Fitting a nanobody to a helical surface of OsmC

This site on the osmotically inducible protein OsmC from Desulfovibrio poses a mixed chemical problem. Its helices carry positively charged arginine and lysine beside aromatic rings, so a binder must cover nonpolar surface without burying charges unpaired. All structures and binding outcomes here come from computation, not measurement.

Target sequence: MDNSVLNVTFDGGMRISATIRGFGVHTDQKPEQGGENSAPTPFELFFASLATCAGVFAKRFCDRKGISAEGLSIAVECEFDPDPKKYRAQKITTVITLPPGFPQEYETALVRTVEGCPVKKQVMEPPQFETRLVR

Starting nanobody: QVQLAETGGGLVQPGGARTLSCAASESIENFFDIGWYRQAPGKPRELVAEIIVGSAPIYGDSLKGRFTISRDNAANTVNLQMNNLAPEDTALYYCNAYYWNPYDDAEYWGQGTQVTVSS

This is the structural model for those sequences.
Amino acid sequence: MDNSVLNVTFDGGMRISATIRGFGVHTDQKPEQGGENSAPTPFELFFASLATCAGVFAKRFCDRKGISAEGLSIAVECEFDPDPKKYRAQKITTVITLPPGFPQEYETALVRTVEGCPVKKQVMEPPQFETRLVR
Amino acid sequence: QVQLAETGGGLVQPGGARTLSCAASESIENFFDIGWYRQAPGKPRELVAEIIVGSAPIYGDSLKGRFTISRDNAANTVNLQMNNLAPEDTALYYCNAYYWNPYDDAEYWGQGTQVTVSS
Repeated sequence: MDNSVLNVTFDGGMRISATIRGFGVHTDQKPEQGGENSAPTPFELFFASLATCAGVFAKRFCDRKGISAEGLSIAVECEFDPDPKKYRAQKITTVITLPPGFPQEYETALVRTVEGCPVKKQVMEPPQFETRLVR
Repeated sequence: QVQLAETGGGLVQPGGARTLSCAASESIENFFDIGWYRQAPGKPRELVAEIIVGSAPIYGDSLKGRFTISRDNAANTVNLQMNNLAPEDTALYYCNAYYWNPYDDAEYWGQGTQVTVSS
């Protein structure tokens, strides 16, 4: 993957957007956090990236093995730290629901494939973070 | 530019055994899957056995119990032990590997090695 720049726009209120390869990504906040609930929060997009990456890898697996992905579903469940001041996920579970007739011999391979998604790997091996100012 | 080279084919008597070997030009640990397919004349290509990263080997339905796939990371080969061979096992046996990363994927085939079971 190339080094990338994502530019942020302030759209009014608590709405914040980014453009990625010409695609718009939009965020907002819930009313209790000063938003209008017009889009997912940035933190919810973090979970969405995990969920969609799991979906991509499940789909690629099925395509590679000639298995229909029809009826296959993926959900990402999150258990948060009970201390509200910490505002962090303690456990993130990817739940794969298999359609009827999914070949039993491929079940473990599907799980391992989804577990290997690069977004999840990035969380398991966090990058260095740096913030700098430019005048 | 992965290259796969099959060896071990040839003529075998009914009830006999044979081991096929697939040597890869890259580490076999880098592939999402690697395994063996076969094609008899006039028949569609079918899965014989495969190894998928992180899981137990998978075998074609008609071949269960007679064939065993294994990998040798030190020799960088994937081997197919075939037992109790019958004339219906006569086919061209191909090594196949699939490279998979977040940015790209690619499939590779060997040229095949012929196994002929005499009747």

Residues are numbered sequentially along each chain, not by an antibody scheme. Every substitution is in the nanobody, and each candidate is compared with its parent, the best design so far.

1. The candidate carries p.Trp100Ala and p.Asn101Asp in the binding loop CDR3. Trp100 lies against target Phe57, Arg60, Phe61 and Thr113, and the Asn101 backbone hydrogen-bonds to Arg60. The pair is predicted to be deleterious and is dropped. No reliable pose emerges, and neither substitution can be blamed alone.

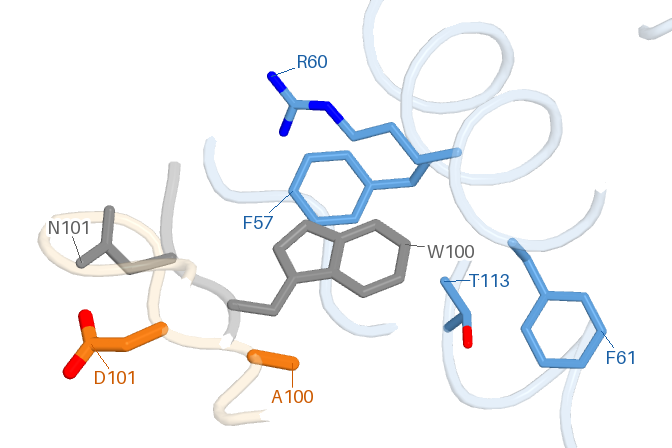
p.Trp100Ala and p.Asn101Asp, with old side chains gray, new ones orange, and target Phe57, Arg60, Phe61 and Thr113 blue. These views use one predicted model apiece and draw its polar contacts as dashes; the text goes by what most predictions agree on, which may be fewer bonds.

2. In CDR2, p.Ser55Lys and p.Ile58Leu replace a serine touching target Ala109 and an isoleucine touching target Glu105 and Tyr106. By the model, this candidate is far less likely to bind, and the parent stays. Its placement is uncertain, though lysine may be too long or too positive near target Arg112.

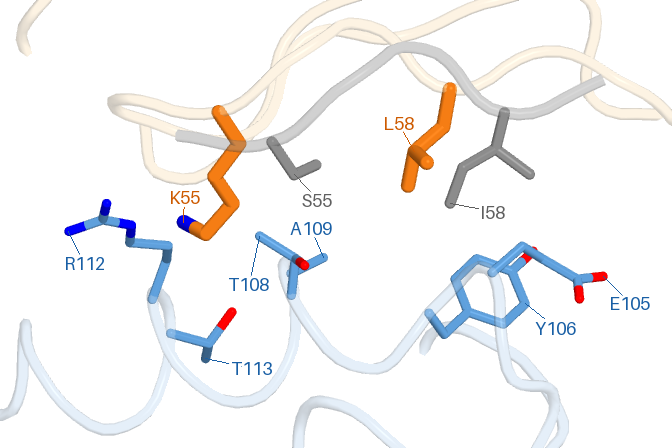
p.Ser55Lys and p.Ile58Leu beside target Glu105, Tyr106, Ala109 and Arg112.

3. Here p.Val53Ala and p.Ser55Thr in CDR2 join p.Pro102Leu and p.Tyr103Glu in CDR3. The old residues meet target Arg112 (marginally), Ala109, Pro118 and Met1, respectively. The candidate outperforms in silico and becomes the parent. Ala53 makes only glancing contacts, Thr55 spans target Thr108, Ala109 and Arg112, Leu102 still meets Pro118, and Glu103 hydrogen-bonds to the Met1 backbone. The broader packing and new bond may both help.

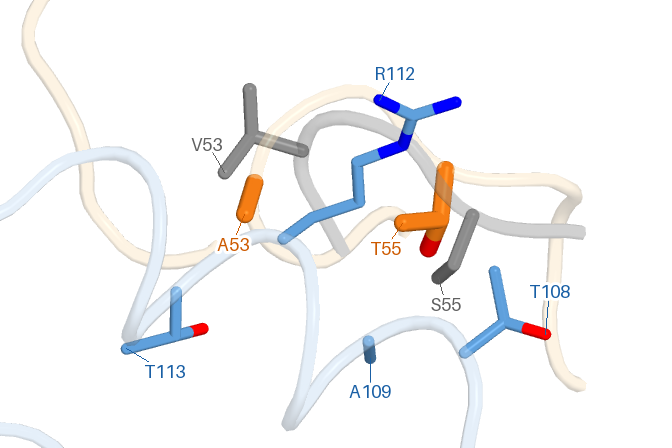
p.Ser55Thr and p.Val53Ala beside target Thr108, Ala109, Arg112 and Thr113.

4. The substitution p.Ile52Trp enlarges a CDR2 residue seated among target Lys65, Tyr106 and Ala109. It is computed to be unfavorable and is discarded. Tryptophan reaches target Phe61 and Arg64 but leaves Tyr106, and binder Asp33 loses its salt bridge to Lys65. The large ring probably crowds its neighbors.

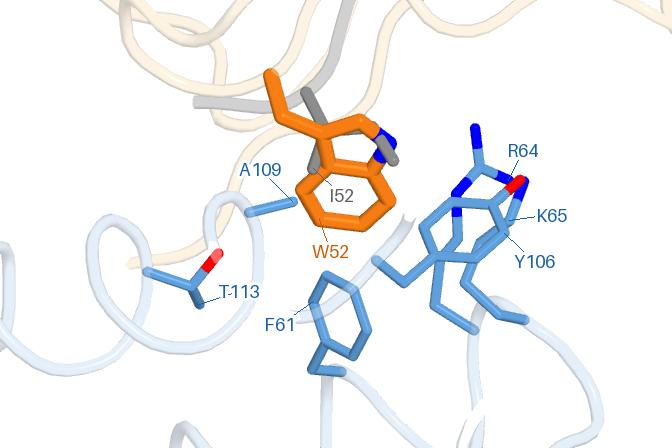
p.Ile52Trp among target Phe61, Arg64, Lys65 and Tyr106.

5. In CDR3, p.Trp100Ser removes a ring resting on target Phe57 and Arg60, while p.Glu107Asp shortens an acid paired with target Arg64. The combination is predicted to be neutral, so the parent stays. Ser100 hydrogen-bonds to Arg60, Asp107 keeps the salt bridge, and binder Phe32 and Leu102 find new nonpolar contacts. This suggests that the tryptophan is replaceable.

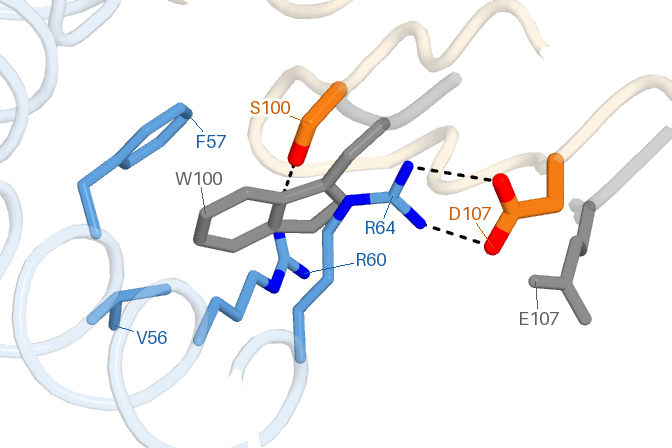
p.Trp100Ser and p.Glu107Asp with target Val56, Phe57, Arg60 and Arg64.

6. This candidate combines p.Phe32Arg and p.Asp33Ser in CDR1 with p.Asn96Asp and p.Tyr98Arg in CDR3. All the old residues contact target Arg64; Phe32 also covers target Phe61, Lys65 and Thr113, and Asp33 pairs with Lys65. The candidate underperforms severely in silico and is dropped. It has no dependable pose, but bringing arginines to a positive patch while removing its salt-bridge partner plausibly causes repulsion.

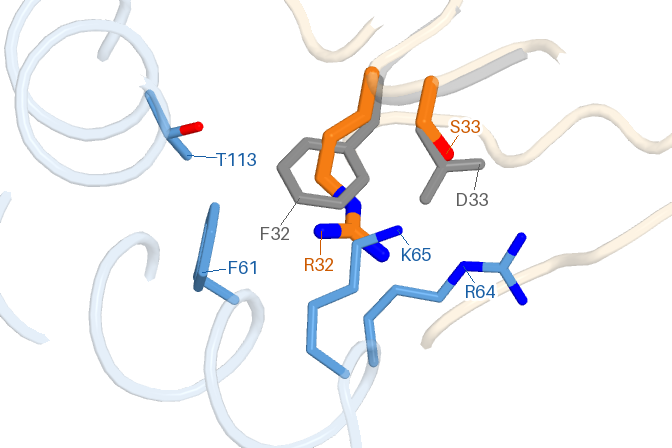
p.Phe32Arg and p.Asp33Ser, laid onto the parent's pose, with target Phe61, Arg64, Lys65 and Thr113.

7. The substitution p.Pro57Leu alters a CDR2 residue with no persistent target contact. It is predicted to be beneficial and is carried forward. Leucine makes no lasting contact either, but binder Ala56 takes over target Thr108 and Ala109 from Thr55. Removing proline's backbone constraint may let the loop settle differently.

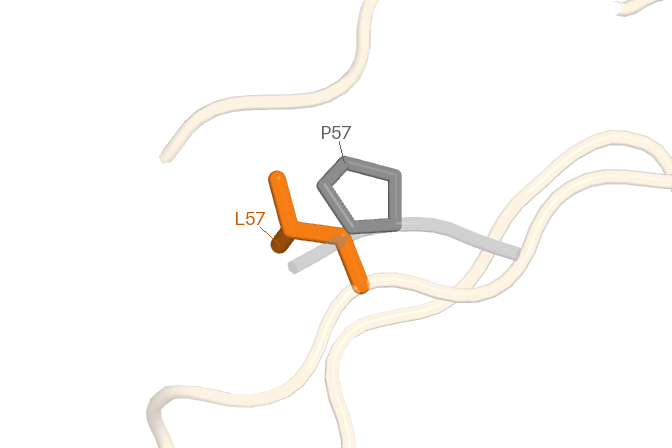
p.Pro57Leu, with no target residue near enough to draw.

8. With p.Thr55Phe, a ring replaces a CDR2 threonine that now only grazes target Arg112. The change is computed to be strongly unfavorable and is rejected. Phe55 lies against target Thr108 and Arg112, but binder Ala56, Ile52 and Phe32 each lose contact elsewhere on the site. The added bulk seems to disturb the surrounding fit.

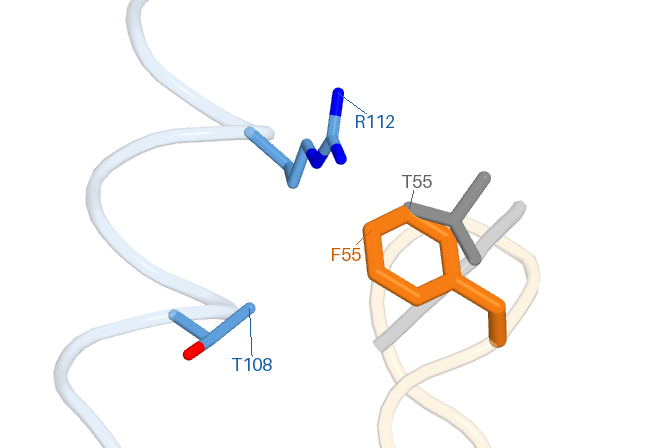
p.Thr55Phe beside target Thr108 and Arg112.

9. The substitutions p.Ile58Ser and p.Trp100Ala trim a CDR2 residue touching target Tyr106 and a CDR3 residue touching target Val56, Phe57 and Arg60. The candidate is more likely to bind, by the model, and becomes the parent. Ser58 skims Tyr106 and Ala100 retains Arg60, while binder Phe32 gains Phe57 and Tyr98 gains Arg60. Smaller side chains may let these rings move in. Since p.Trp100Ala also appears in candidate 1, that result probably reflects Asp101 or the different parent.

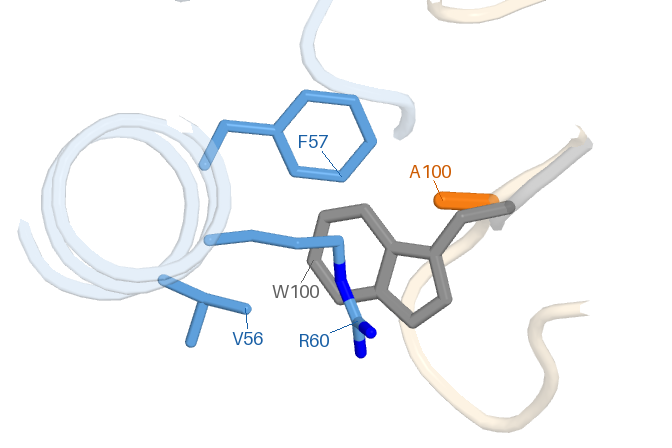
p.Trp100Ala beside target Val56, Phe57 and Arg60.

10. This candidate carries p.Phe32Asn, p.Ile52Val, p.Thr55Ser and p.Ala100Ser. On the target, Phe32 covers Phe57, Arg60, Phe61, Arg64 and Thr113; Ile52 meets Phe61, Lys65, Tyr106 and Ala109; Thr55 grazes Arg112; and Ala100 touches Arg60. It underperforms in silico and is set aside. Both serines gain hydrogen bonds, but Asn32 scarcely reaches Phe57, Val52 shifts to Arg112 and Thr113, and binder Asp33 loses Lys65. The new bonds apparently cannot repay these losses.

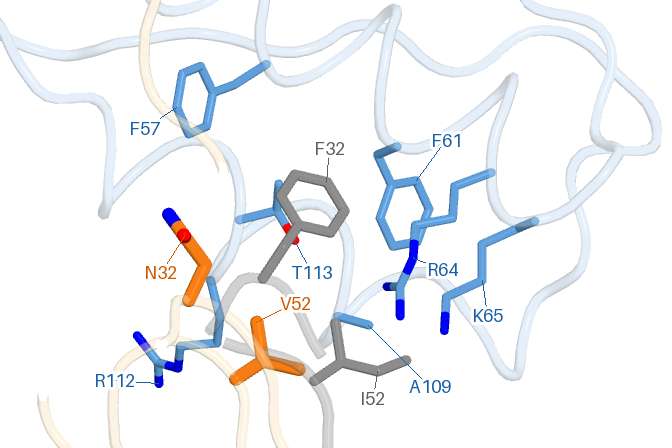
p.Ile52Val and p.Phe32Asn with target Phe57, Phe61, Lys65, Arg112 and Thr113.

11. Here p.Glu29Lys, p.Phe32Ile, p.Ser58Asn and p.Tyr98Phe come together. Glu29 in CDR1 has no stable target partner, Phe32 covers the target's phenylalanines, Ser58 skims target Tyr106, and Tyr98 rests on target Arg60 and Arg64, hydrogen-bonding to the former. The set is predicted to be highly deleterious and is dropped. With no trustworthy pose, the lost Phe32 ring, missing Tyr98 hydroxyl and added positive charge remain only possible causes.

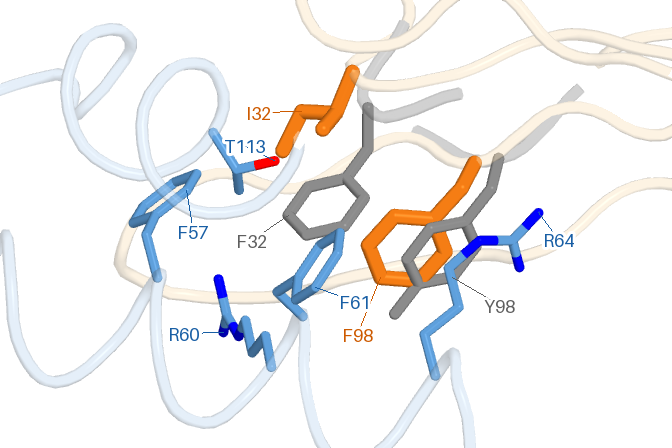
p.Phe32Ile and p.Tyr98Phe with target Phe57, Arg60, Phe61 and Arg64.

12. The substitutions p.Asp33Glu and p.Glu107Asp change the lengths of acids paired with target Arg64 and, for Asp33, Lys65. By the model, the candidate is much less likely to bind, and the parent stays. The salt bridges survive, yet binder Phe32 loses target Arg60, Phe61 and Arg64. Because Asp107 is tolerated in candidate 5, the longer Glu33 is the likelier cause, perhaps by displacing the adjacent ring.

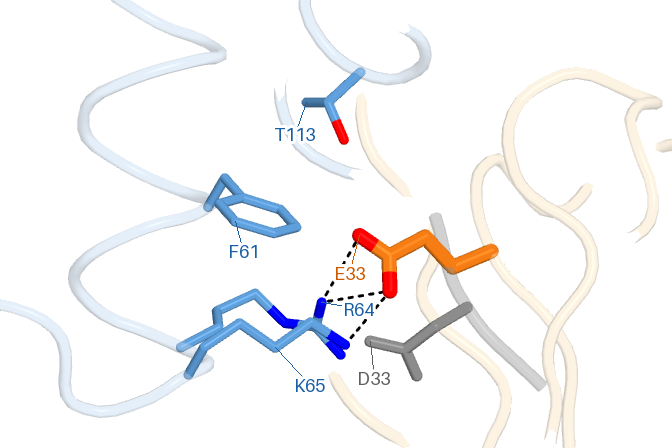
p.Asp33Glu with target Phe61, Arg64, Lys65 and Thr113.

13. In CDR2, p.Ala56Phe enlarges a residue lying against target Thr108 and Ala109. It is computed to be unfavorable and is not kept. The ring finds no new partners, while binder Ile52 loses target Phe61 and binder Tyr98 loses target Arg60. Bulk here may tilt the nanobody.

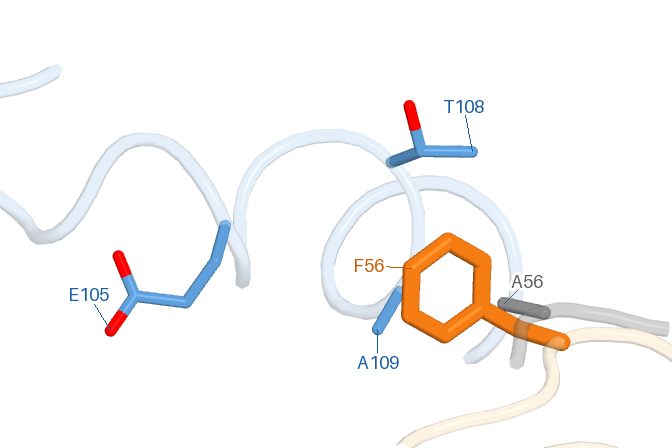
p.Ala56Phe beside target Glu105, Thr108 and Ala109.

14. In CDR1, p.Phe32Asn and p.Asp33Glu alter the ring covering target Phe57 and Phe61 and the acid bridging target Arg64 and Lys65. The candidate underperforms by a wide margin in silico and is discarded. Glu33 keeps its salt bridges, but Asn32 only brushes Phe57, and binder Ile52 loses target Lys65 and Tyr106. Charge pairing seems insufficient without the neighboring packing.

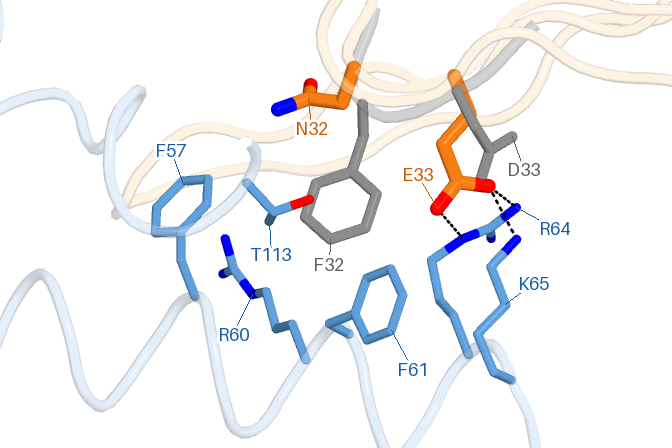
p.Phe32Asn and p.Asp33Glu with target Phe57, Phe61, Arg64 and Lys65.

15. This candidate pairs p.Ile52Leu with p.Asn101Glu. Ile52 sits among target Phe61, Lys65, Tyr106 and Ala109, and the Asn101 backbone bonds to target Arg60. The pair is predicted to be deleterious, so the parent stays. Both positions keep their partners, but binder Asp33 loses Lys65 and Phe32 loses target Phe57 and Arg60, despite new CDR2 hydrogen bonds to target Arg112. Leucine's different branching may shift the interface, though Glu101 could also contribute.

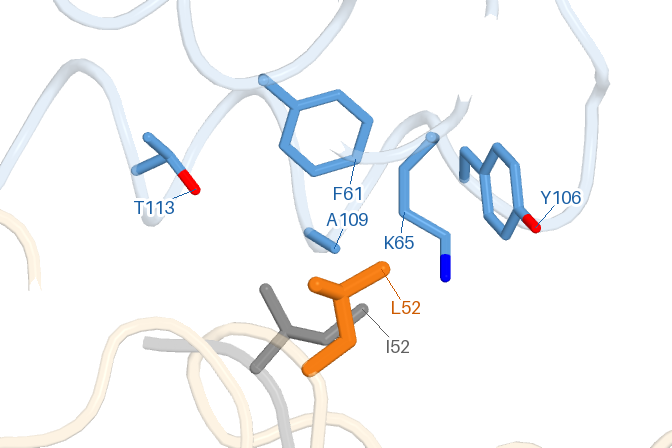
p.Ile52Leu among target Phe61, Lys65, Tyr106 and Ala109.

The best design is candidate 9, which carries p.Val53Ala, p.Ser55Thr, p.Pro57Leu, p.Ile58Ser, p.Trp100Ala, p.Pro102Leu and p.Tyr103Glu. By the model, it is far more likely to bind than the starting nanobody, and its interface is predicted with moderate confidence.

Final sequence: QVQLAETGGGLVQPGGARTLSCAASESIENFFDIGWYRQAPGKPRELVAEIIAGTALSYGDSLKGRFTISRDNAANTVNLQMNNLAPEDTALYYCNAYYANLEDDAEYWGQGTQVTVSS

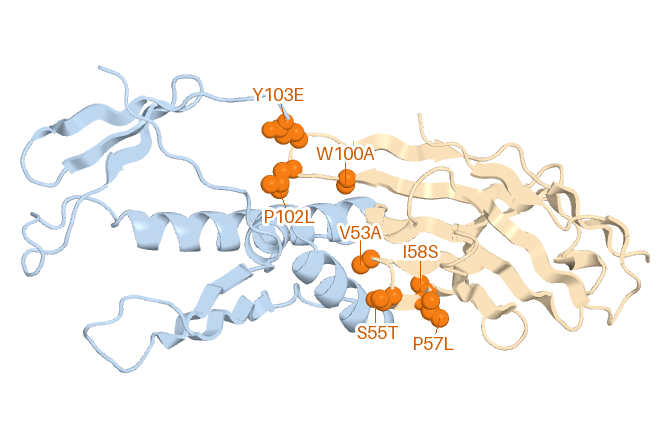
The final complex, with the target pale blue, the binder pale orange and side chains that differ from the start as orange spheres.

The predictions favor a binder with an aromatic ring at position 32 over target Phe57 and Phe61, a short acid at 33 pairing with target Arg64 and Lys65, and isoleucine at 52. Around this core, binder Glu50, Asp105 and Glu107 balance target Lys65, Arg60 and Arg64, respectively, while binder Asn96 and Tyr98 supply hydrogen bonds. Binder Leu102 covers the nonpolar patch of target Cys53, Val56, Phe57 and Pro118.

They also favor compact residues at binder positions 55 and 56 and leucine over proline at 57, and they accept small residues at 58 and 100. They disfavor large rings at 52, 55 or 56 and, on the evidence of combined substitutions only, replacing Phe32, lengthening Asp33 or adding positive charge.